# Nanobody substitutions against a folate-pathway kinase

A tryptophan on a short helix, close to a proline, a histidine and a glutamate, marks this site on 2-amino-4-hydroxy-6-hydroxymethyldihydropteridine pyrophosphokinase from Candidatus Hydrogenedentes. The binder is a nanobody. All structures and binding outcomes here are computed, not measured.

Target sequence: MERCLVGVGSNIDPEENIAEGLLLLGRRVRIVAVSPFYVTAPIGRPEQPDYLNGVVVVEHGDGPAALRDEILRPVEAARGRERTADAYAARTLDLDVLLYGDRACPGAGMVLPDPHLWERPFLAAAALELDPDLAVPGTGRLLRGLADPDAVAACRRADAFSERIREMVER

Starting nanobody: EVQLVESGGGLVQTGGSLRLSCTASGSLSIFFWLGWYRQVPGTQYELVAGINDKGRTLYEDSVKGRFTISRDNAKNTLYLQMNSLKPEDTGMYYCAGYYKYTNDGSWGQGTQVTVSS

A model of the two together, with the target as the first chain:
């Protein structure tokens, strides 16, 4: 069993879709931890609702492609995610593998560690809430040394939703 | 879809240098992030170096100061200059790119680097 970091996002009914998505996910894998969630604006589509984004830690043992294809994608589909050609389309639920144990690049169209982890301040902020000393596999570096500390500090946390989600997952 | 093809590997003595090239079949501008990975067969891949679309670079600690990643957008080519090579740098080197607008990426087929004592 490996500890895996999974990005979680939504901008269509995000509180409901994240909560229900995490319940479905928890039926398939053990959720070890859930981060606070952050409010972010949609890229290129200001008319769309804001996103809620966070991360979860899960246990899984069958490799990152199996986690994505056999666990995460079915949970996304159960929440009505439709994949379209529009990369900026609003999303009911996004679940993405950011880290899989200490792996650095397993194939199957994935890039691990996922560079969004340090390139998007809200993902870094969420992950650092769970482990301020998080190592980024294959780099010899800590996430706090890769992410922009000013951008991380500027992220807007959704405190009430975050507390509800934490209580739900910890029960 | 953009193909990535690595070249420039080979056999080199300890202390030597090599420059790896990764030539894309299209524009590098479609990637928000490009990187070099390496693997000794039967082991995990290591992320050696990366560069984002703003030019920010990342290096694995054991290669920092010895390796330099760069890109030439006019030639659609990513480079890895490897100096002061050590036997521990031996492995298959892969170029990988993460697309700006999808949640997937491309990989090359690899080029072998062998550093002899």

Numbering runs sequentially along each chain and follows no antibody scheme. Substitutions are always in the binder. Each candidate is built on and compared with the reference, the best design so far.

## Leu58Pro and Gly97Gln

Leu58 in CDR2 rests against target Trp118 and Leu146, while Gly97 in CDR3 grazes target Val111. Would Leu58Pro with Gly97Gln make predicted binding worse or better?

Far worse. Pro58 only brushes the leucine's partners, and Gln97 adds no firm contact. Proline may distort the backbone, or glutamine may crowd a tight space.

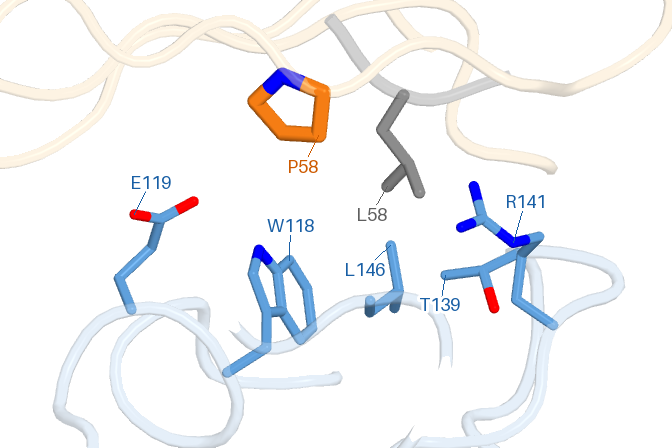
Leu58Pro near target Trp118 and Leu146, with the old side chain gray, the new one orange and target residues blue. Dashes in these pictures mark polar contacts in a single prediction; some don't hold up in repeat predictions, and the text doesn't count them.

## Trp33His and Arg56Met

Trp33 in CDR1 covers target Val111, Pro115 and Trp118. Arg56 in CDR2 forms a salt bridge with target Glu119 and a hydrogen bond to the backbone of target Leu146. What is the predicted consequence of Trp33His with Arg56Met?

Decline. His33 reaches only Pro115, and Met56 has no lasting contact. The smaller ring and the lost charge could each be responsible.

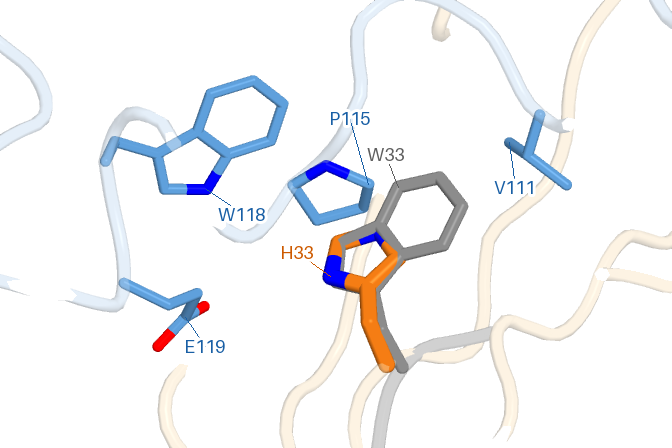
Trp33His beside target Val111, Pro115 and Trp118.

## Phe32Ala and Tyr59Lys

Phe32 in CDR1 lies against target Pro115, His116 and Glu119, while Tyr59 in CDR2 skims target Thr139 and Arg141. Is modelled binding diminished by Phe32Ala with Tyr59Lys?

Yes, diminished. Neither new residue holds a contact, and binder Leu58 leaves target Trp118. Losing the phenyl ring is a plausible cause, though the substitutions are not separated.

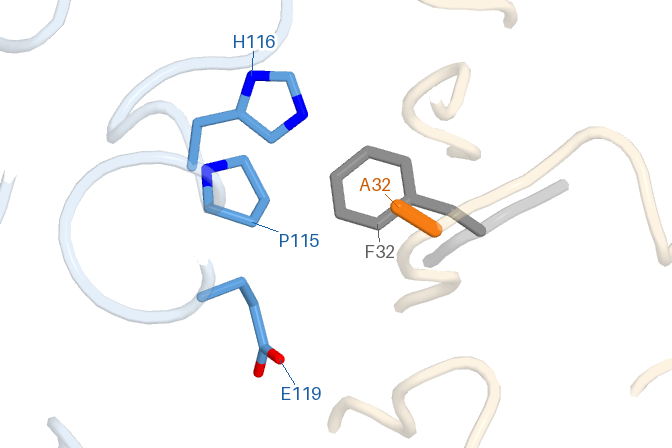
Phe32Ala beside target Pro115, His116 and Glu119.

## Trp33Tyr

Is there any predicted penalty from Trp33Tyr, replacing the ring that spans target Val111, Pro115 and Trp118?

None to speak of, and no bonus, so the reference stands. Tyr33 keeps Pro115 and Trp118 and trades Val111 for Glu119. Another broad aromatic seems to cover the helix adequately.

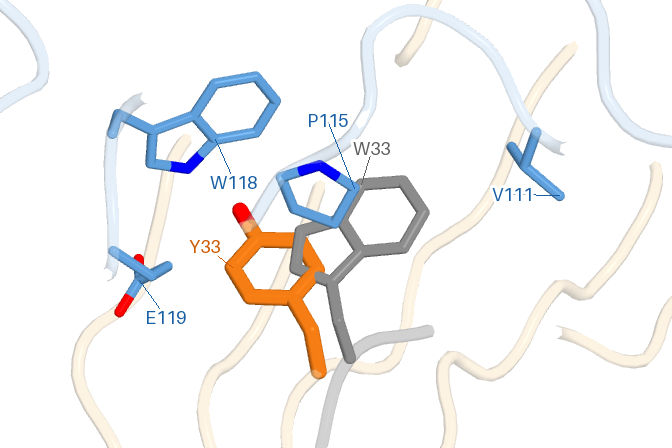
Trp33Tyr among target Val111, Pro115, Trp118 and Glu119.

## Asn52Tyr and Gly97Tyr

Asn52 in CDR2 nestles against target Glu119 and hydrogen-bonds to it, while Gly97 lightly meets target Val111. What is the computed binding outcome of Asn52Tyr with Gly97Tyr?

A large reduction. The nanobody cannot be placed reliably, so its new contacts are unknown. Either ring may be too bulky. Both candidates that enlarge Gly97 fare badly, but each carries a second substitution.

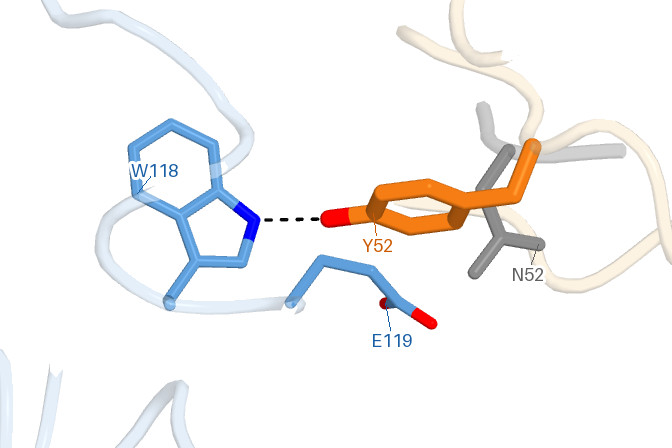
Asn52Tyr near target Trp118 and Glu119.

## Lys54Glu and Asn103Arg

Lys54 in CDR2 has no stable partner, and Asn103 in CDR3 just reaches target Asp96 and Gly109. Should Lys54Glu with Asn103Arg weaken or strengthen modelled binding?

Strengthen it, and this candidate becomes the reference. Arg103 forms salt bridges with target Glu76 and Asp96, leans on Asp94 and hydrogen-bonds to the Leu95 backbone. Its charge plausibly suits this acidic patch, although Glu54, still without a partner, may contribute indirectly.

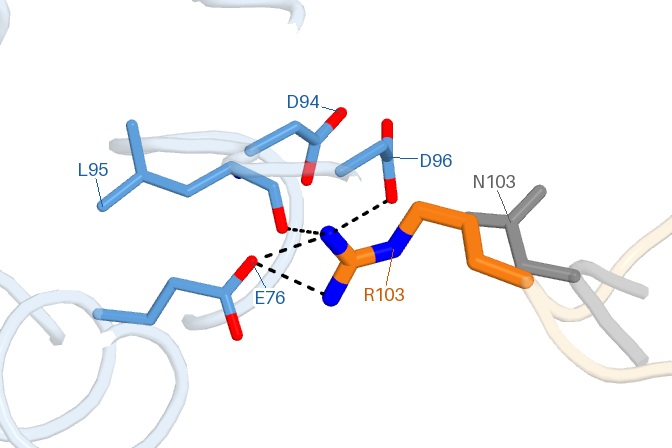
Asn103Arg among target Glu76, Asp94, Leu95 and Asp96.

## Trp33Tyr alongside Glu54 and Arg103

Trp33 now sits against target Pro115, Trp118 and Glu119. What verdict describes the predicted effect of Trp33Tyr here?

Negligible. Tyr33 keeps all three partners, again suggesting that either large ring serves. The reference retains tryptophan.

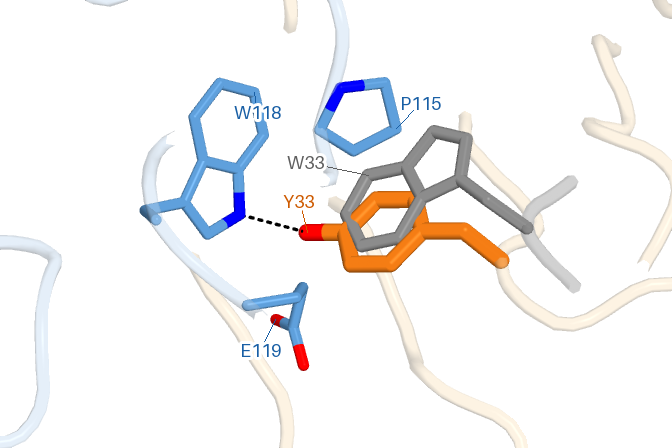
Trp33Tyr beside target Pro115, Trp118 and Glu119.

## Asp104Tyr and Gly105Asn

In CDR3, Asp104 forms a salt bridge with target Arg73, and Gly105 shares a backbone hydrogen bond with target Gly109. Does Asp104Tyr with Gly105Asn diminish predicted binding?

It does. Tyr104 merely grazes target Arg73 and Arg83. Asn105 still bonds to Gly109 and adds contact with target Met110 and Val111, but binder Trp107 loses its hold on target Cys105 and Met110. These losses, with the broken charge pair, may outweigh the gains.

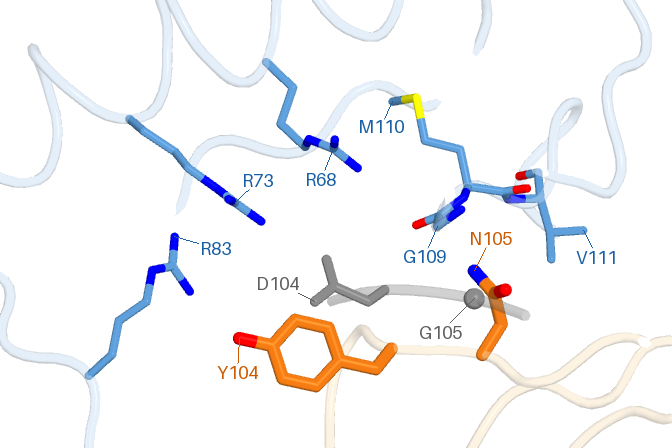
Asp104Tyr and Gly105Asn near target Arg73, Gly109, Met110 and Val111.

## Tyr98Val

Tyr98 in CDR3 touches target Val111, Asp114, Pro115 and His116, hydrogen-bonding to Asp114. Any predicted penalty from Tyr98Val?

None; it brings a bonus and is carried forward. Val98 touches only the nonpolar Val111 and Pro115. Elsewhere, binder Phe32 gains target Arg120, binder Tyr37 gains Val111 and binder Gln44 bonds to the backbone of target Ala104, though binder Arg103 loses Glu76. A compact side chain may let the surrounding surfaces settle together.

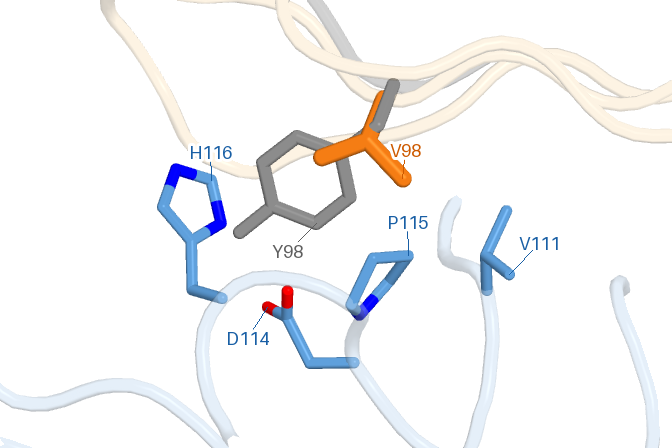
Tyr98Val beside target Val111, Asp114, Pro115 and His116.

## Tyr59Phe

The backbone of Tyr59 now hydrogen-bonds to target Arg141. What binding outcome is expected from Tyr59Phe?

No meaningful shift, so tyrosine stays. Phe59 keeps the same backbone bond, which suggests the hydroxyl contributes little.

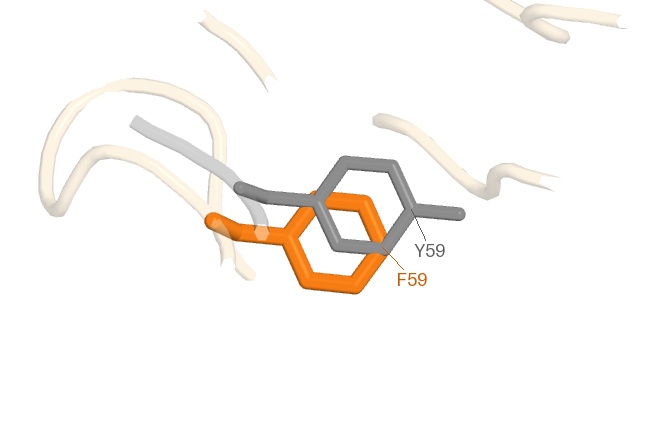
Tyr59Phe, with no target residue near enough to be drawn.

## Val98Met and Lys100Met

Val98 rests on target Val111 and Pro115, while Lys100 in CDR3 has no regular contact. Would Val98Met with Lys100Met leave predicted binding worse or better?

Neither, and the reference is unchanged. Met98 extends to target Asp114 and His116, Met100 remains free, and binder Arg103 pairs with Asp114. However, the contacts gained by binder Tyr37 and Gln44 disappear, perhaps cancelling any benefit.

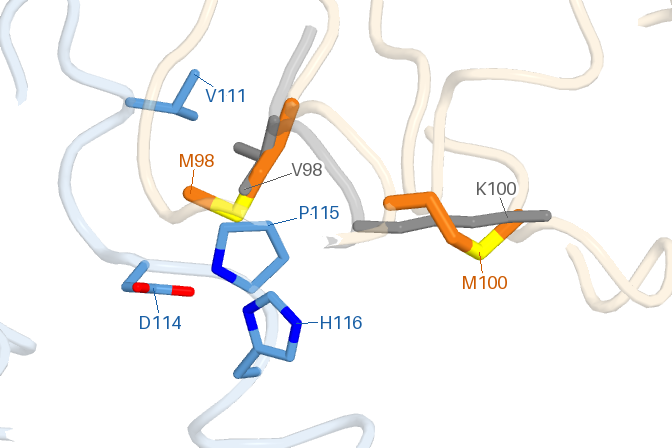
Val98Met and Lys100Met, with target Val111, Asp114, Pro115 and His116.

## Trp33Met

Trp33 still lies across target Pro115, Trp118 and Glu119. What does Trp33Met do to computed binding?

Decline. Met33, like histidine earlier, reaches only Pro115. Binder Leu47 also slips off Trp118, and binder Asn52 no longer nestles against Glu119. A flexible chain apparently cannot replace a broad ring here.

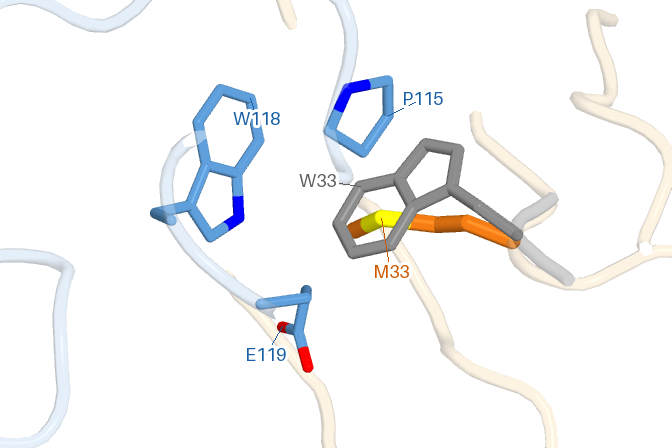
Trp33Met beside target Pro115, Trp118 and Glu119.

## Phe32Gly and Tyr59Phe

Phe32 touches target Pro115, His116, Glu119 and Arg120, while the Tyr59 backbone bonds to target Arg141. Is predicted binding diminished by Phe32Gly with Tyr59Phe?

Yes. Gly32 makes no lasting contact and Phe59 only skims Arg141, while CDR3 gains backbone bonds to His116 and Arg120. Since Tyr59Phe alone is neutral on this reference, the missing ring at position 32 is the likely cause.

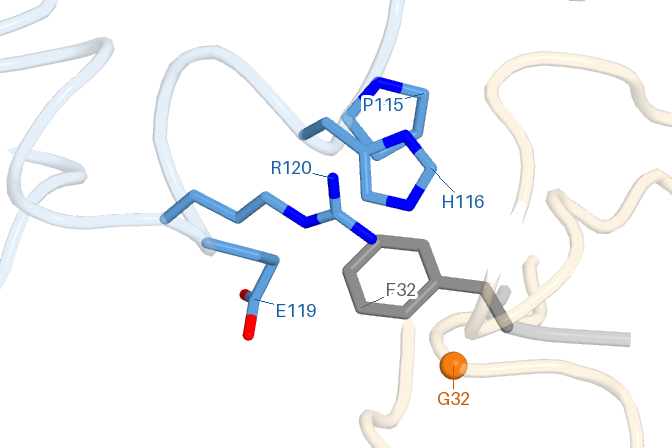
Phe32Gly beside target Pro115, His116, Glu119 and Arg120.

## Leu58Ser

Leu58 lies against target Trp118 and Leu146. Does Leu58Ser carry a modelled penalty?

No appreciable one, and no bonus, so leucine stays. Ser58 loses both partners and just brushes target Glu119. That nonpolar contact therefore seems dispensable, and the earlier drop with Leu58Pro more likely reflects proline's rigidity or the accompanying Gly97Gln.

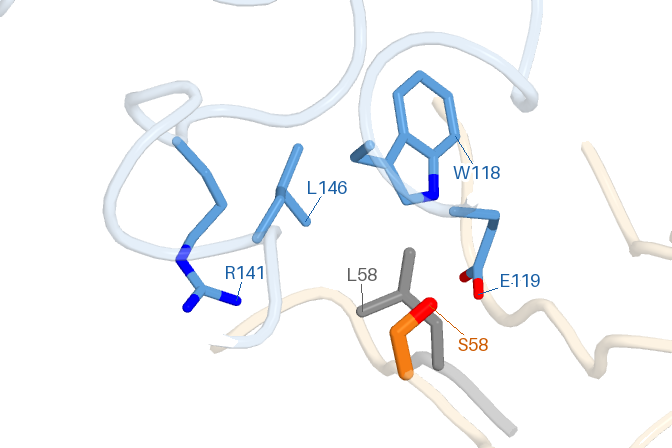
Leu58Ser near target Trp118, Glu119 and Leu146.

## Tyr101Lys and Arg103Gly

In CDR3, Tyr101 touches target Ala87, and its backbone bonds to target Arg91. Arg103 leans on target His116 and forms a salt bridge with target Asp96. What is the predicted outcome of Tyr101Lys with Arg103Gly?

An improvement, and both are kept. Lys101 retains only Ala87, while Gly103 grazes target Asp114 and His116. The contacts do not explain the gain, but the arginine's salt bridge is evidently not essential.

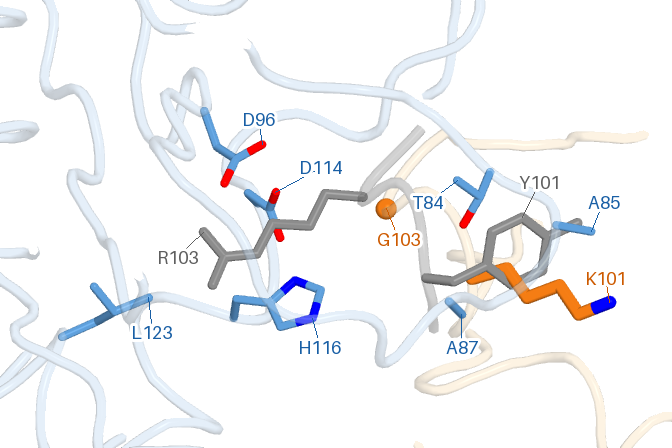
Tyr101Lys and Arg103Gly near target Ala87, Asp96, Asp114 and His116.

## The resulting design

The best design overall carries Lys54Glu, Tyr98Val, Tyr101Lys and Asn103Gly. It is predicted to bind far better than the starting nanobody, with a confidently modelled interface.

Final nanobody: EVQLVESGGGLVQTGGSLRLSCTASGSLSIFFWLGWYRQVPGTQYELVAGINDEGRTLYEDSVKGRFTISRDNAKNTLYLQMNSLKPEDTGMYYCAGVYKKTGDGSWGQGTQVTVSS

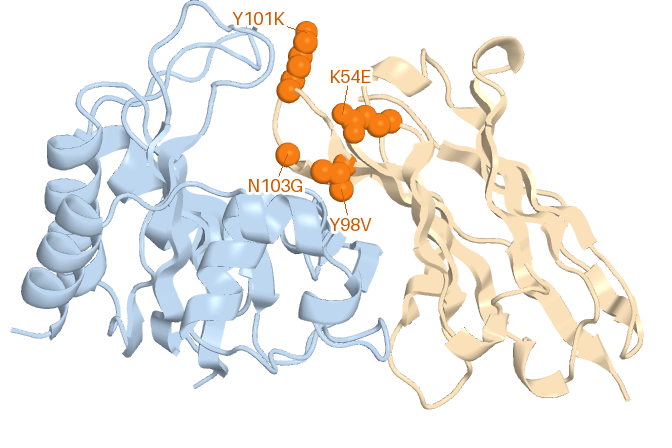
The whole complex, with the target pale blue, the binder pale orange and side chains that differ from the start as orange spheres.

## What does this target want from a binder?

The predictions favor aromatic cover over the target stretch from Pro115 to Arg120: phenylalanine at binder position 32, and tryptophan or tyrosine at 33. Beside target Val111 and Pro115, they prefer compact valine to tyrosine at binder position 98.

They also favor keeping binder Asn52 and Arg56 against target Glu119, binder Asp104 against target Arg73, and glycine at binder positions 97 and 105, although these are only tested in paired substitutions. Binder framework residues Tyr37, Gln44, Tyr45, Leu47, Asp61 and Trp107 broaden the modelled interface but are never varied.

Binder position 58 tolerates serine and 59 phenylalanine, while lysine at 101 and glycine at 103 are favored as a pair. The predictions discourage shrinking Phe32, putting methionine or histidine at 33, and combinations that enlarge Gly97, place proline at 58 or remove the charges at 56 and 104.